The target was a Trm112 family protein from the TACK group: MKYRLINFLICPSCKAYPLELKAFRVEHFKNRVFKLKPCDLYCGYEEKYVKDIGEENLKCSECIKYEIIDGYLRCSKCGEWYPIVNGIVIMHIGDMRPKKVIKEFIEKYRDRIPSELIEKELARY

The starting binder was a 115-residue nanobody, numbered sequentially along its chain: EVQLVESGGGLVQTGDSLRLSCAASGSIYDFSAMAWFRQAPGKQRELVARVRQPGPADYADFAKVRFTISRDTAKQTVYLQMSSLRPEDTAVYYCAVRDFGKWYWGQGTQVTVSS

Here is the predicted structure of the unmutated complex.
């Protein structure tokens, strides 16, 4: 997952924006070149709205060089969380959540995930 | 809650170096970032440098060459090595830590650079 993806995501449960990132593993691709339009609303790299940074002050050429491999997104409004596993964010809700994948992710990162999120997730099963 | 203890500020001359340090303690300890900000009299608080956990370090343009941020994750401590200090670097320097889009602030340490 790239930081810029956060510009396009709303909470699938409650529609709040933006989602908040906690990264556990990030990889660096120093040779990536930015060839896209800058984010138009929220800069996931700076964790600020673009209007508060100014488009000319965005660091998109550095932002594109990083890939979030493991971590999660969290909704500050409803408290729901969305694991990032091997570079892919799991945006499923309810019964569509992949239980085995999320359980394995919890076991790998148990000491990095707030216990309240672990308890809430495991109580679904 | 988080407690931040800053040290290393003081009065120095143009061209001198200083090393700021900040230790974080408390019930929140898995921060997404640790950072230094500064605020000169009559100015807004501005980012000096940030180190993400994990992820890239970020520097303000004025700091890219002269300042280095580093951290010791085991000690929950962040450092700012400042070199070639100038009078315009005079400010209160704030340690900060980030958890879920919120900054938690130290009380600040004064750095004064005389001509």
């Amino acid at each position: 997952m790239k930081y810029r993806l956060i510009n396009f995501l709303i909470c699938p449960s409650c529609k709040a924006y933006p989602l908040e990132l906690k990264a556990f593993r990030v990889e660096h691709f120093k040779n990536r070149v930015f060839k896209l339009k800058p984010c138009d609303l929220y800069c996931g790299y700076e964790e600020k709205y673009v209007k508060d940074i100014g488009e000319e002050n965005l660091k998109c050429s550095e932002c594109i060089k990083y890939e979030i491999i493991d971590g999660y997104l969290r909704c500050s409004k409803c408290g729901e969380w969305y694991p990032i596993v091997n570079g892919i964010v799991i945006m499923h809700i309810g019964d569509m959540r992949p239980k085995k994948v999320i359980k394995e992710f919890i076991e790998k990162y148990r000491d990095r995930i707030p216990s309240e999120l672990i308890e809430k997730e495991l109580a679904r099963y | 809650e988080v407690q931040l203890v800053e040290s290393g500020g003081g009065l120095v001359q143009t061209g001198d170096s200083l090393r700021l340090s900040c230790a974080a303690s408390g019930s929140i300890y898995d921060f997404s970032a640790m950072a230094w900000f500064r605020q000169a009299p009559g100015k807004q608080r501005e980012l000096v440098a940030r180190v993400r956990q994990p992820g890239p370090a970020d520097y303000a343009d004025f700091a890219k060459v002269r300042f280095t941020i580093s951290r010791d994750t085991a000690k929950q401590t962040v450092y700012l090595q400042m070199s070639s200090l100038r009078p315009e670097d005079t400010a209160v320097y704030y340690c900060a830590v980030r958890d879920f889009g919120k900054w938690y602030w130290g009380q600040g340490t004064q750095v004064t650079v005389s001509s």

Nothing here was measured; the structures and the effects on binding were all computed.

All three binder loops met the target. In CDR1, Asp30 paired with target Arg112 and made a backbone hydrogen bond to Lys22. In CDR2, Pro54 lay along the target stretch from Ala23 to Val26, Pro56 rested on Tyr45 and Tyr66, Arg52 and Asp58 hydrogen-bonded to Tyr45, and Arg50 paired with Glu46. In CDR3, Arg98 and Asp99 formed salt bridges with target Glu47 and Lys22, respectively, while Phe100 covered Glu20, Lys22, Tyr72 and Arg74. Each variant was made from the best design so far, called the parent.

## Variant 1

Serine 32 to isoleucine, versus the parent: the variant was predicted to bind far more weakly. This CDR1 serine had only grazed target Lys22, and with isoleucine no reliable complex emerged. A branched hydrocarbon may have been too bulky beside that charged residue. The parent stayed.

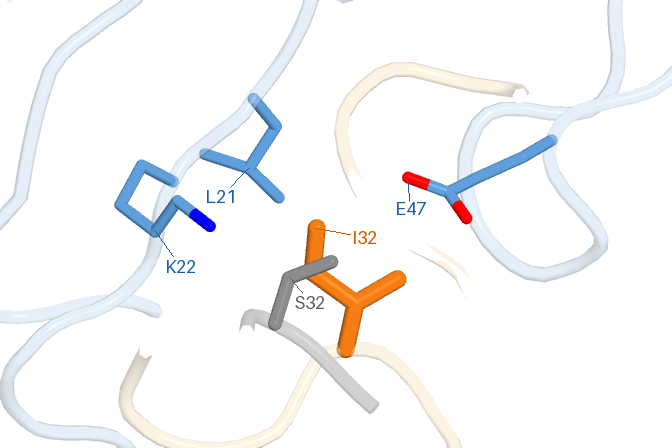
Serine 32 to isoleucine near target Leu21, Lys22 and Glu47, with the old side chain gray, the new one orange and target residues blue. Each close-up shows one of several predicted models, with close polar atoms joined by dashes; a bond that most other predictions lack is treated as absent in the text.

## Variant 2

If tested, proline 56 to arginine would be expected to come out far behind the parent. The CDR2 proline had rested against target Tyr45 and Tyr66, whereas the variant found no dependable placement. A long, flexible, charged side chain probably sacrificed both that compact fit and the loop's stiffness. The change was dropped.

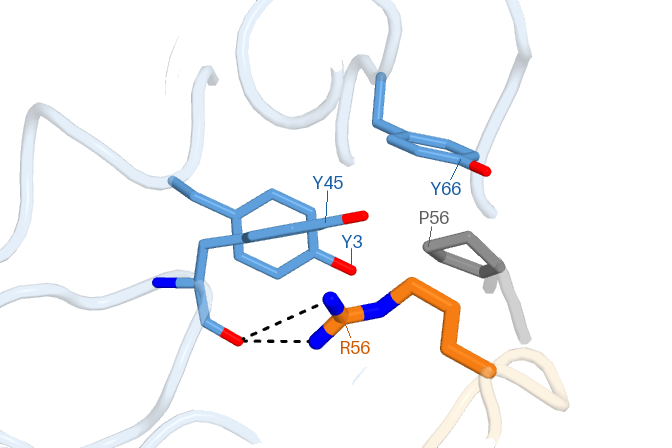
Proline 56 to arginine, with target Tyr3, Tyr45 and Tyr66.

## Variant 3

Changing glycine 55 to aspartate sharply lowered predicted affinity. The CDR2 glycine had just brushed target Val26, and the variant could not be docked with confidence. The loop may have needed glycine's backbone freedom, or lacked room for a side chain. Glycine was kept.

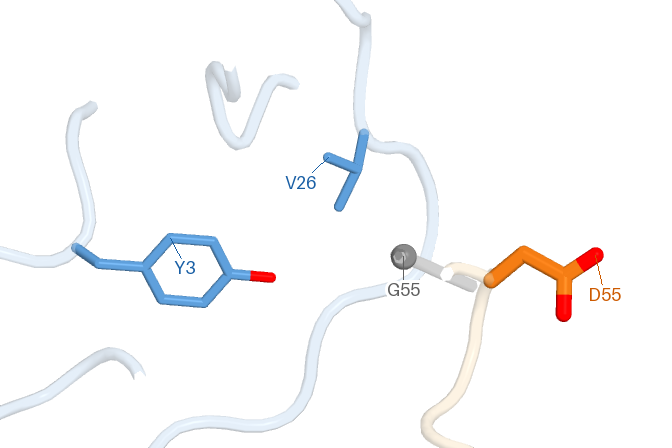
Glycine 55 to aspartate, with target Tyr3 and Val26.

## Variant 4

Set against the parent, the glycine 101 to arginine variant was predicted to bind tighter. Glycine had hardly reached target Glu20, but arginine extended from CDR3 to lie against it, and the neighboring Phe100 gained contact with target Leu21. Added surface and a positive charge near the glutamate plausibly helped, although no salt bridge appeared. This became the parent.

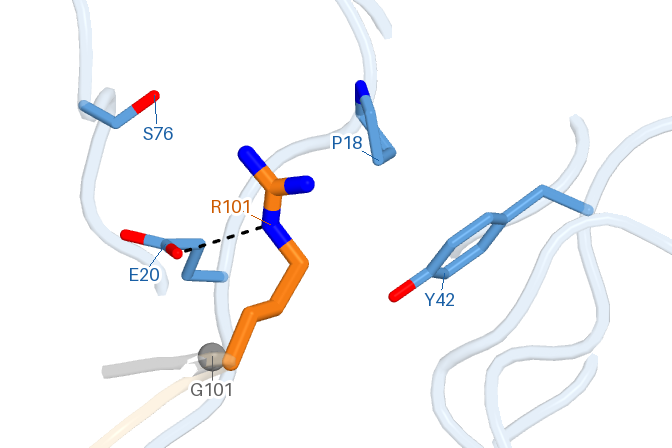
Glycine 101 to arginine, with target Pro18, Glu20, Tyr42 and Ser76.

## Variant 5

Arginine 98 to histidine would be expected to trail the parent by a wide margin. The CDR3 arginine had held target Glu47 through packing, a salt bridge and a hydrogen bond to its backbone. Histidine, shorter and mostly neutral, presumably could not reproduce that grip, and no credible complex formed. Arginine stayed.

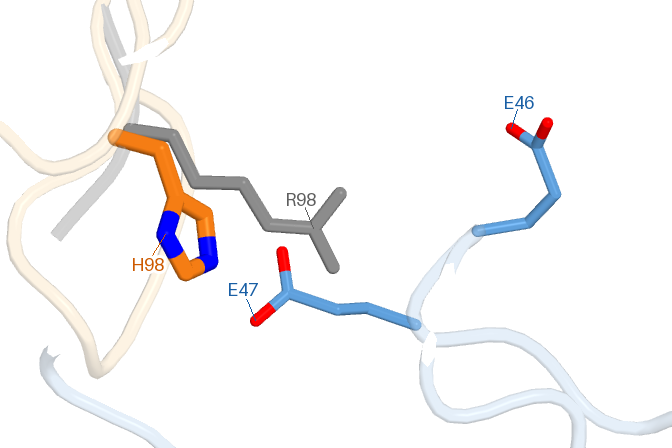
Arginine 98 to histidine, laid onto the parent's pose, with target Glu46 and Glu47.

## Variant 6

The computed effect of serine 32 to leucine was a steep fall in affinity. Serine's light touch on target Lys22 gave way to an uncertain placement of the whole binder. Leucine branches farther out than isoleucine yet fared similarly, suggesting a problem with bulk or hydrophobicity. The parent was unchanged.

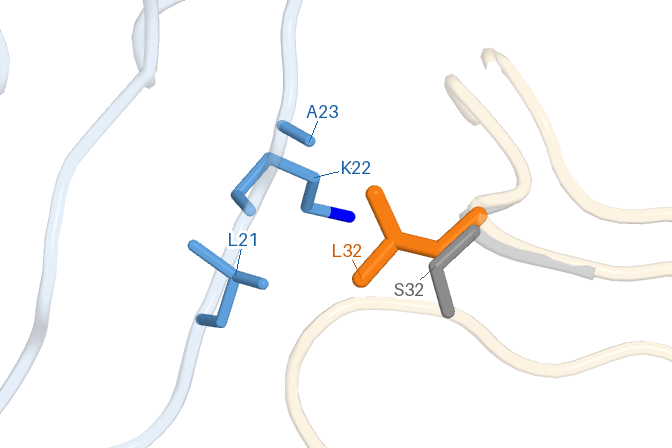
Serine 32 to leucine, laid onto the parent's pose, with target Leu21, Lys22 and Ala23.

## Variant 7

Arginine 52 to phenylalanine gave a variant predicted to bind more weakly than the parent. The CDR2 arginine had leaned on target Tyr45 and hydrogen-bonded to its backbone; the ring lay against Glu46 and Lys59 instead. CDR1 gained contacts with target Lys22 and Phe24, but binder Arg50 lost its salt bridge to Glu46, Asp30 its packing against Arg112, and Pro54 its contact with Ala23. The losses apparently outweighed the gains, and the change was set aside.

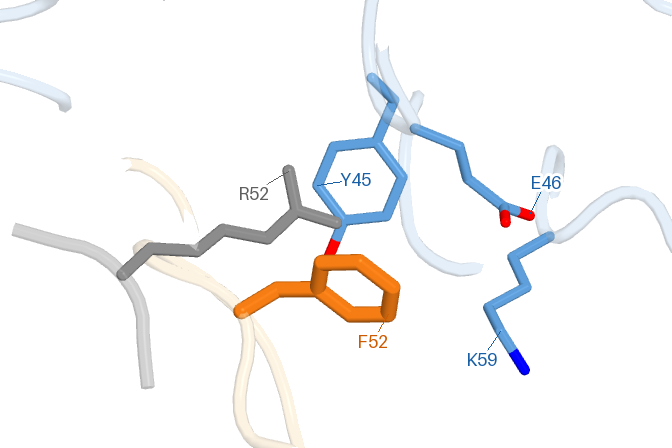
Arginine 52 to phenylalanine, with target Tyr45, Glu46 and Lys59.

## Variant 8

In a test, proline 54 to valine should come out ahead of the parent, by prediction. Proline had lain along target Ala23 to Val26. Valine sat among Tyr3, Val26 and Tyr66 and made a backbone hydrogen bond to Tyr45. A compact hydrophobe probably suited this aromatic patch, and valine also has the backbone NH that proline lacks.

The interface shifted with it. Binder Ser32 gained a hydrogen bond to target Glu47, and Asp30 traded packing on Arg112 for Lys22 and Phe24. Binder Arg52 lost its hydrogen bond to Tyr45, and Pro56 moved off that ring. Valine was carried forward.

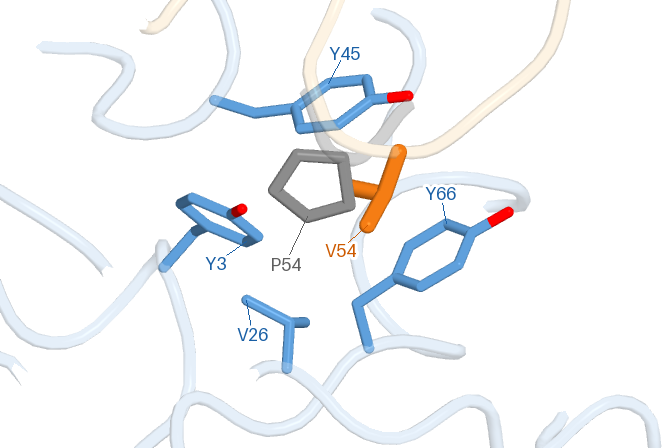
Proline 54 to valine, with the old binder laid onto the new pose beside target Tyr3, Val26, Tyr45 and Tyr66.

## Variant 9

Changing phenylalanine 100 to aspartate cut predicted affinity severely. The CDR3 ring had spread over target Glu20, Leu21, Lys22, Tyr72 and Arg74, and the variant had no trustworthy binding position. Aspartate likely removed useful nonpolar surface while bringing negative charge near Glu20. It was not kept.

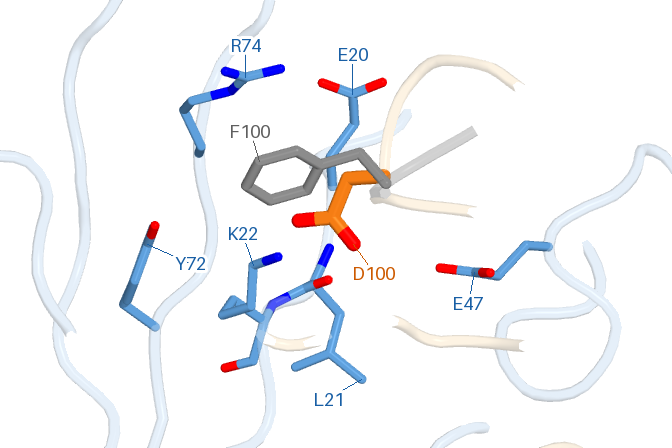
Phenylalanine 100 to aspartate, laid onto the parent's pose, with target Glu20, Leu21, Lys22, Glu47, Tyr72 and Arg74.

## Variant 10

Arginine 52 to phenylalanine, now against the Val54 parent: the two were predicted to bind about equally. Here arginine had touched target Tyr45 and paired with Glu46, but sat near the like charge of Lys59. Phenylalanine lay against Tyr45 and Glu46. Binder Arg50 again lost its salt bridge, and Arg98 moved its hydrogen bond from the backbone of target Glu47 to that of Glu46. Ring packing and relief from repulsion may have offset the lost charge pairs. The parent stayed.

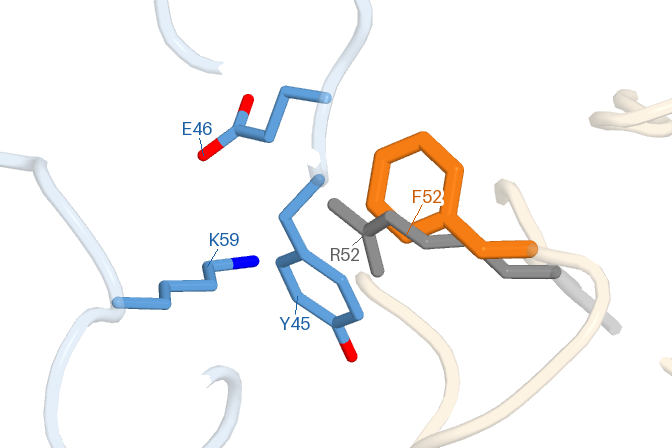
Arginine 52 to phenylalanine in the Val54 design, with target Tyr45, Glu46 and Lys59.

## Variant 11

Valine 54 to leucine would be expected to finish well behind the parent. Valine had fitted among target Tyr3, Val26 and Tyr66 while its backbone bonded to Tyr45; leucine yielded no convincing complex. Since both are hydrophobic, the extra length or different branching was the likely cause. Valine remained.

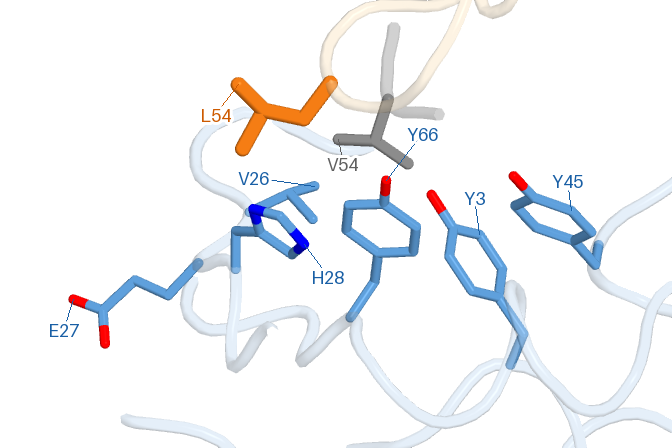
Valine 54 to leucine, with target Tyr3, Val26, Glu27, His28, Tyr45 and Tyr66.

## Variant 12

On this parent, serine 32 to leucine greatly reduced computed affinity. Serine by now hydrogen-bonded to target Glu47, which leucine's side chain could not do, and the binder's position became unreliable. Leucine had also done badly before that bond existed, so crowding probably contributed. Serine was retained.

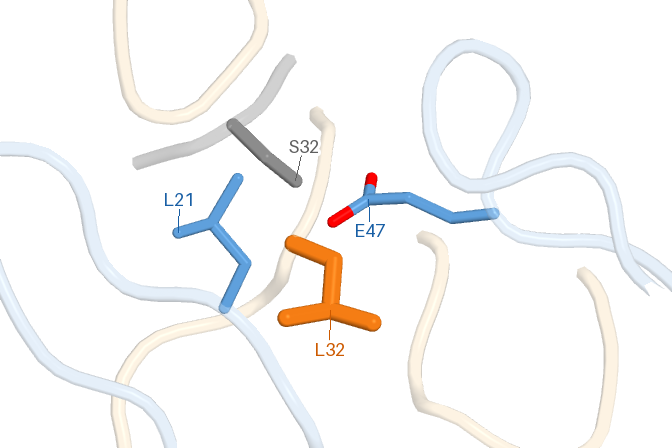
Serine 32 to leucine in the Val54 design, with target Leu21 and Glu47.

## Variant 13

Compared with the same parent, the serine 32 to isoleucine variant was predicted to bind much more weakly. It gave up the hydroxyl that bonded to target Glu47, and no well-defined complex resulted. The site seemed to have little tolerance for large nonpolar groups. The change was discarded.

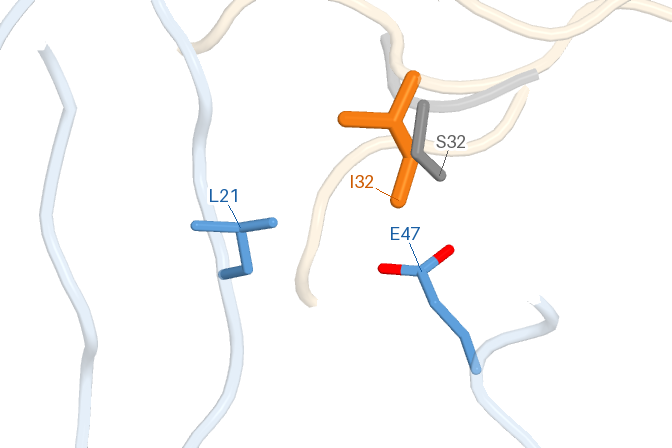
Serine 32 to isoleucine, laid onto the Val54 parent's pose, with target Leu21 and Glu47.

## Variant 14

If tested, glycine 55 to tyrosine would be expected to fall far short of the parent. Glycine's backbone now hydrogen-bonded to target Tyr66, while the variant did not settle reliably on the target. So close an approach probably left no space for a ring. Glycine stayed.

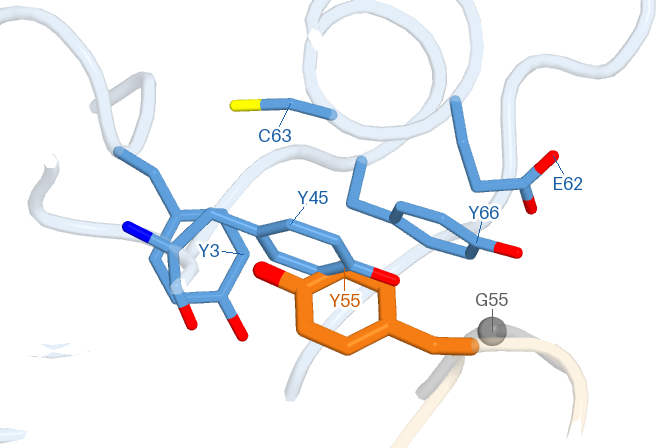
Glycine 55 to tyrosine, laid onto the parent's pose, with target Tyr3, Tyr45, Glu62, Cys63 and Tyr66.

## Variant 15

Changing arginine 98 to proline lowered predicted affinity. Arginine's salt bridge, hydrogen bond and packing with target Glu47 vanished, and proline made no lasting contact. Binder Asp30 also slipped off target Lys22. Losing Glu47 plausibly accounted for the decline, though the contacts did not explain why histidine had cost more. The parent was kept.

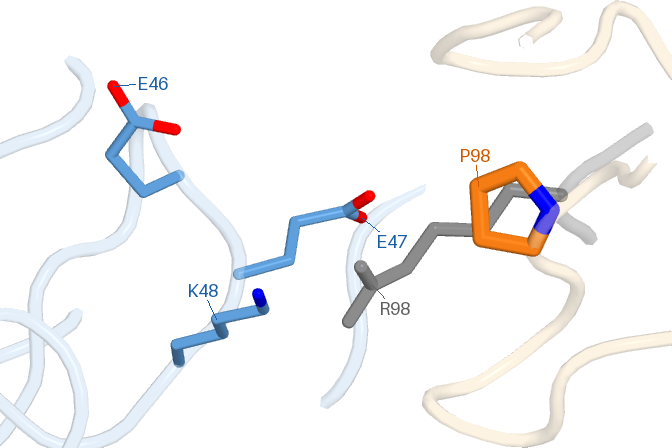
Arginine 98 to proline, with target Glu46, Glu47 and Lys48.

## Variant 16

Serine 32 to aspartate, versus the parent: predicted binding was weaker. Aspartate formed a salt bridge with target Lys22, but replaced serine's hydrogen bond to Glu47 with a close approach of like charges. Binder Arg52 regained its bond to the Tyr45 backbone, while Val54 and Arg98 lost their hydrogen bonds to Tyr45 and Glu47, respectively. Between opposite charges, a neutral hydroxyl seemed the better compromise, and serine remained.

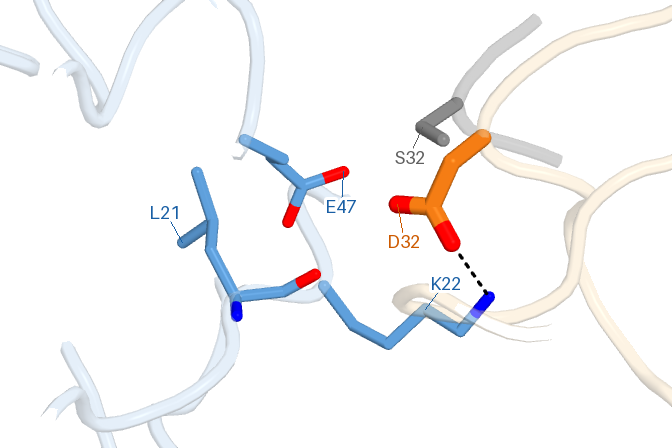
Serine 32 to aspartate, with target Leu21, Lys22 and Glu47.

## Variant 17

Phenylalanine 100 to leucine would be expected to come out ahead of the parent. Leucine kept the contacts with target Glu20 and Arg74 but gave up Leu21, Lys22 and Tyr72, and binder Asp30 also left Lys22. Meanwhile, binder Arg101 gained a hydrogen bond to target Tyr42. The smaller hydrophobe may have let its neighbor settle better, though the contacts only partly explained the gain. This became the parent.

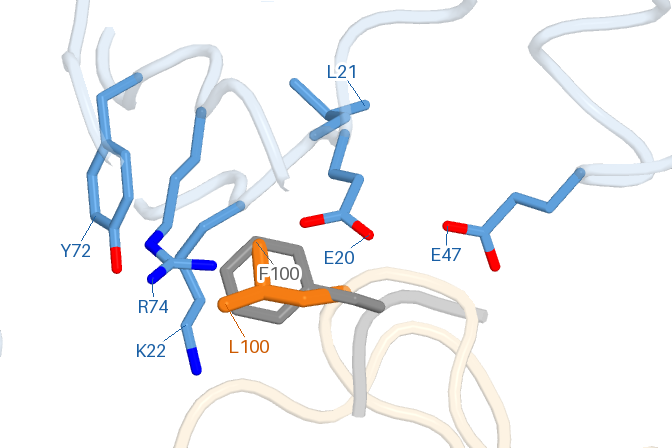
Phenylalanine 100 to leucine, with target Glu20, Leu21, Lys22, Glu47, Tyr72 and Arg74.

## Variant 18

The computed effect of glycine 55 to leucine was a large loss of affinity. Leucine reached target Tyr3, Tyr45 and Tyr66, but glycine's backbone bond to Tyr66 disappeared. Binder Asp30 gained bonds to target Lys22, and Gln53 to Arg112, while Tyr29 lost its bond to Lys22, Asp30 left Phe24, and Ser32 released Glu47. The added side chain apparently pushed the binder out of register. Glycine was kept.

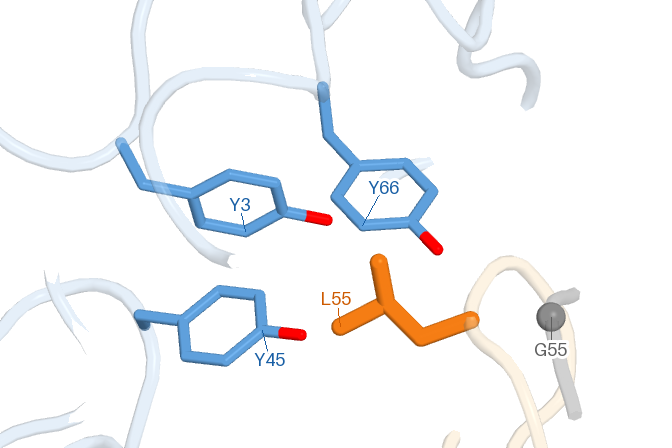
Glycine 55 to leucine, with the old binder laid onto the new pose beside target Tyr3, Tyr45 and Tyr66.

## Variant 19

Beside the parent, the aspartate 99 to serine variant was predicted to bind about the same. This CDR3 residue exchanged its salt bridge with target Lys22 for a hydrogen bond, and binder Leu100 gained contact with that lysine. A neutral polar partner seemed sufficient here. With no clear advantage, the change was not adopted.

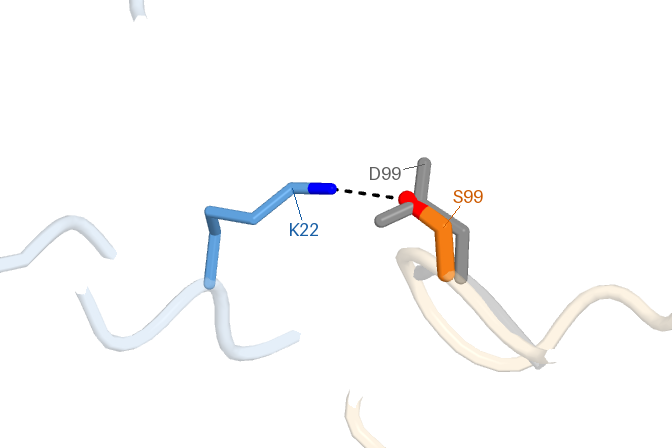
Aspartate 99 to serine, with target Lys22.

## The final design

The best design was variant 17, carrying glycine 101 to arginine, proline 54 to valine and phenylalanine 100 to leucine. It was predicted to bind far better than the start, with a confidently modelled interface.

Its sequence was: EVQLVESGGGLVQTGDSLRLSCAASGSIYDFSAMAWFRQAPGKQRELVARVRQVGPADYADFAKVRFTISRDTAKQTVYLQMSSLRPEDTAVYYCAVRDLRKWYWGQGTQVTVSS

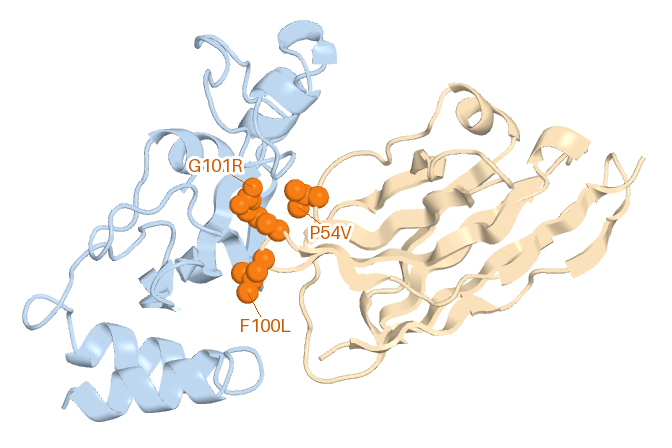
The final complex, with the target pale blue, the binder pale orange and the side chains that differ from the start as orange spheres.

## What the target wanted

At the target patch formed by Tyr3, Val26, Tyr45 and Tyr66, the predictions favored a compact CDR2. Binder position 54 did best with valine, and leucine appeared too long. Position 55 favored glycine, its backbone bonded to Tyr66, over acidic, aromatic and aliphatic replacements. Position 56 preferred proline to arginine in the one comparison made.

At target Glu47, they favored arginine at binder position 98 and a small, neutral serine at 32. Binder Arg50 and Arg52 paired with Glu46, although phenylalanine at 52 was tolerated once Val54 was present. Target Lys22 accepted either aspartate or serine at 99. Around Glu20, the predictions favored a medium hydrophobe at 100, reaching Arg74, and arginine at 101, lying against Pro18 and Glu20 and bonding to Tyr42.

The changes to avoid, by these predictions, were any side chain at 55, hydrophobic bulk at 32, negative charge at 32 or 100, and loss of the arginine at 98.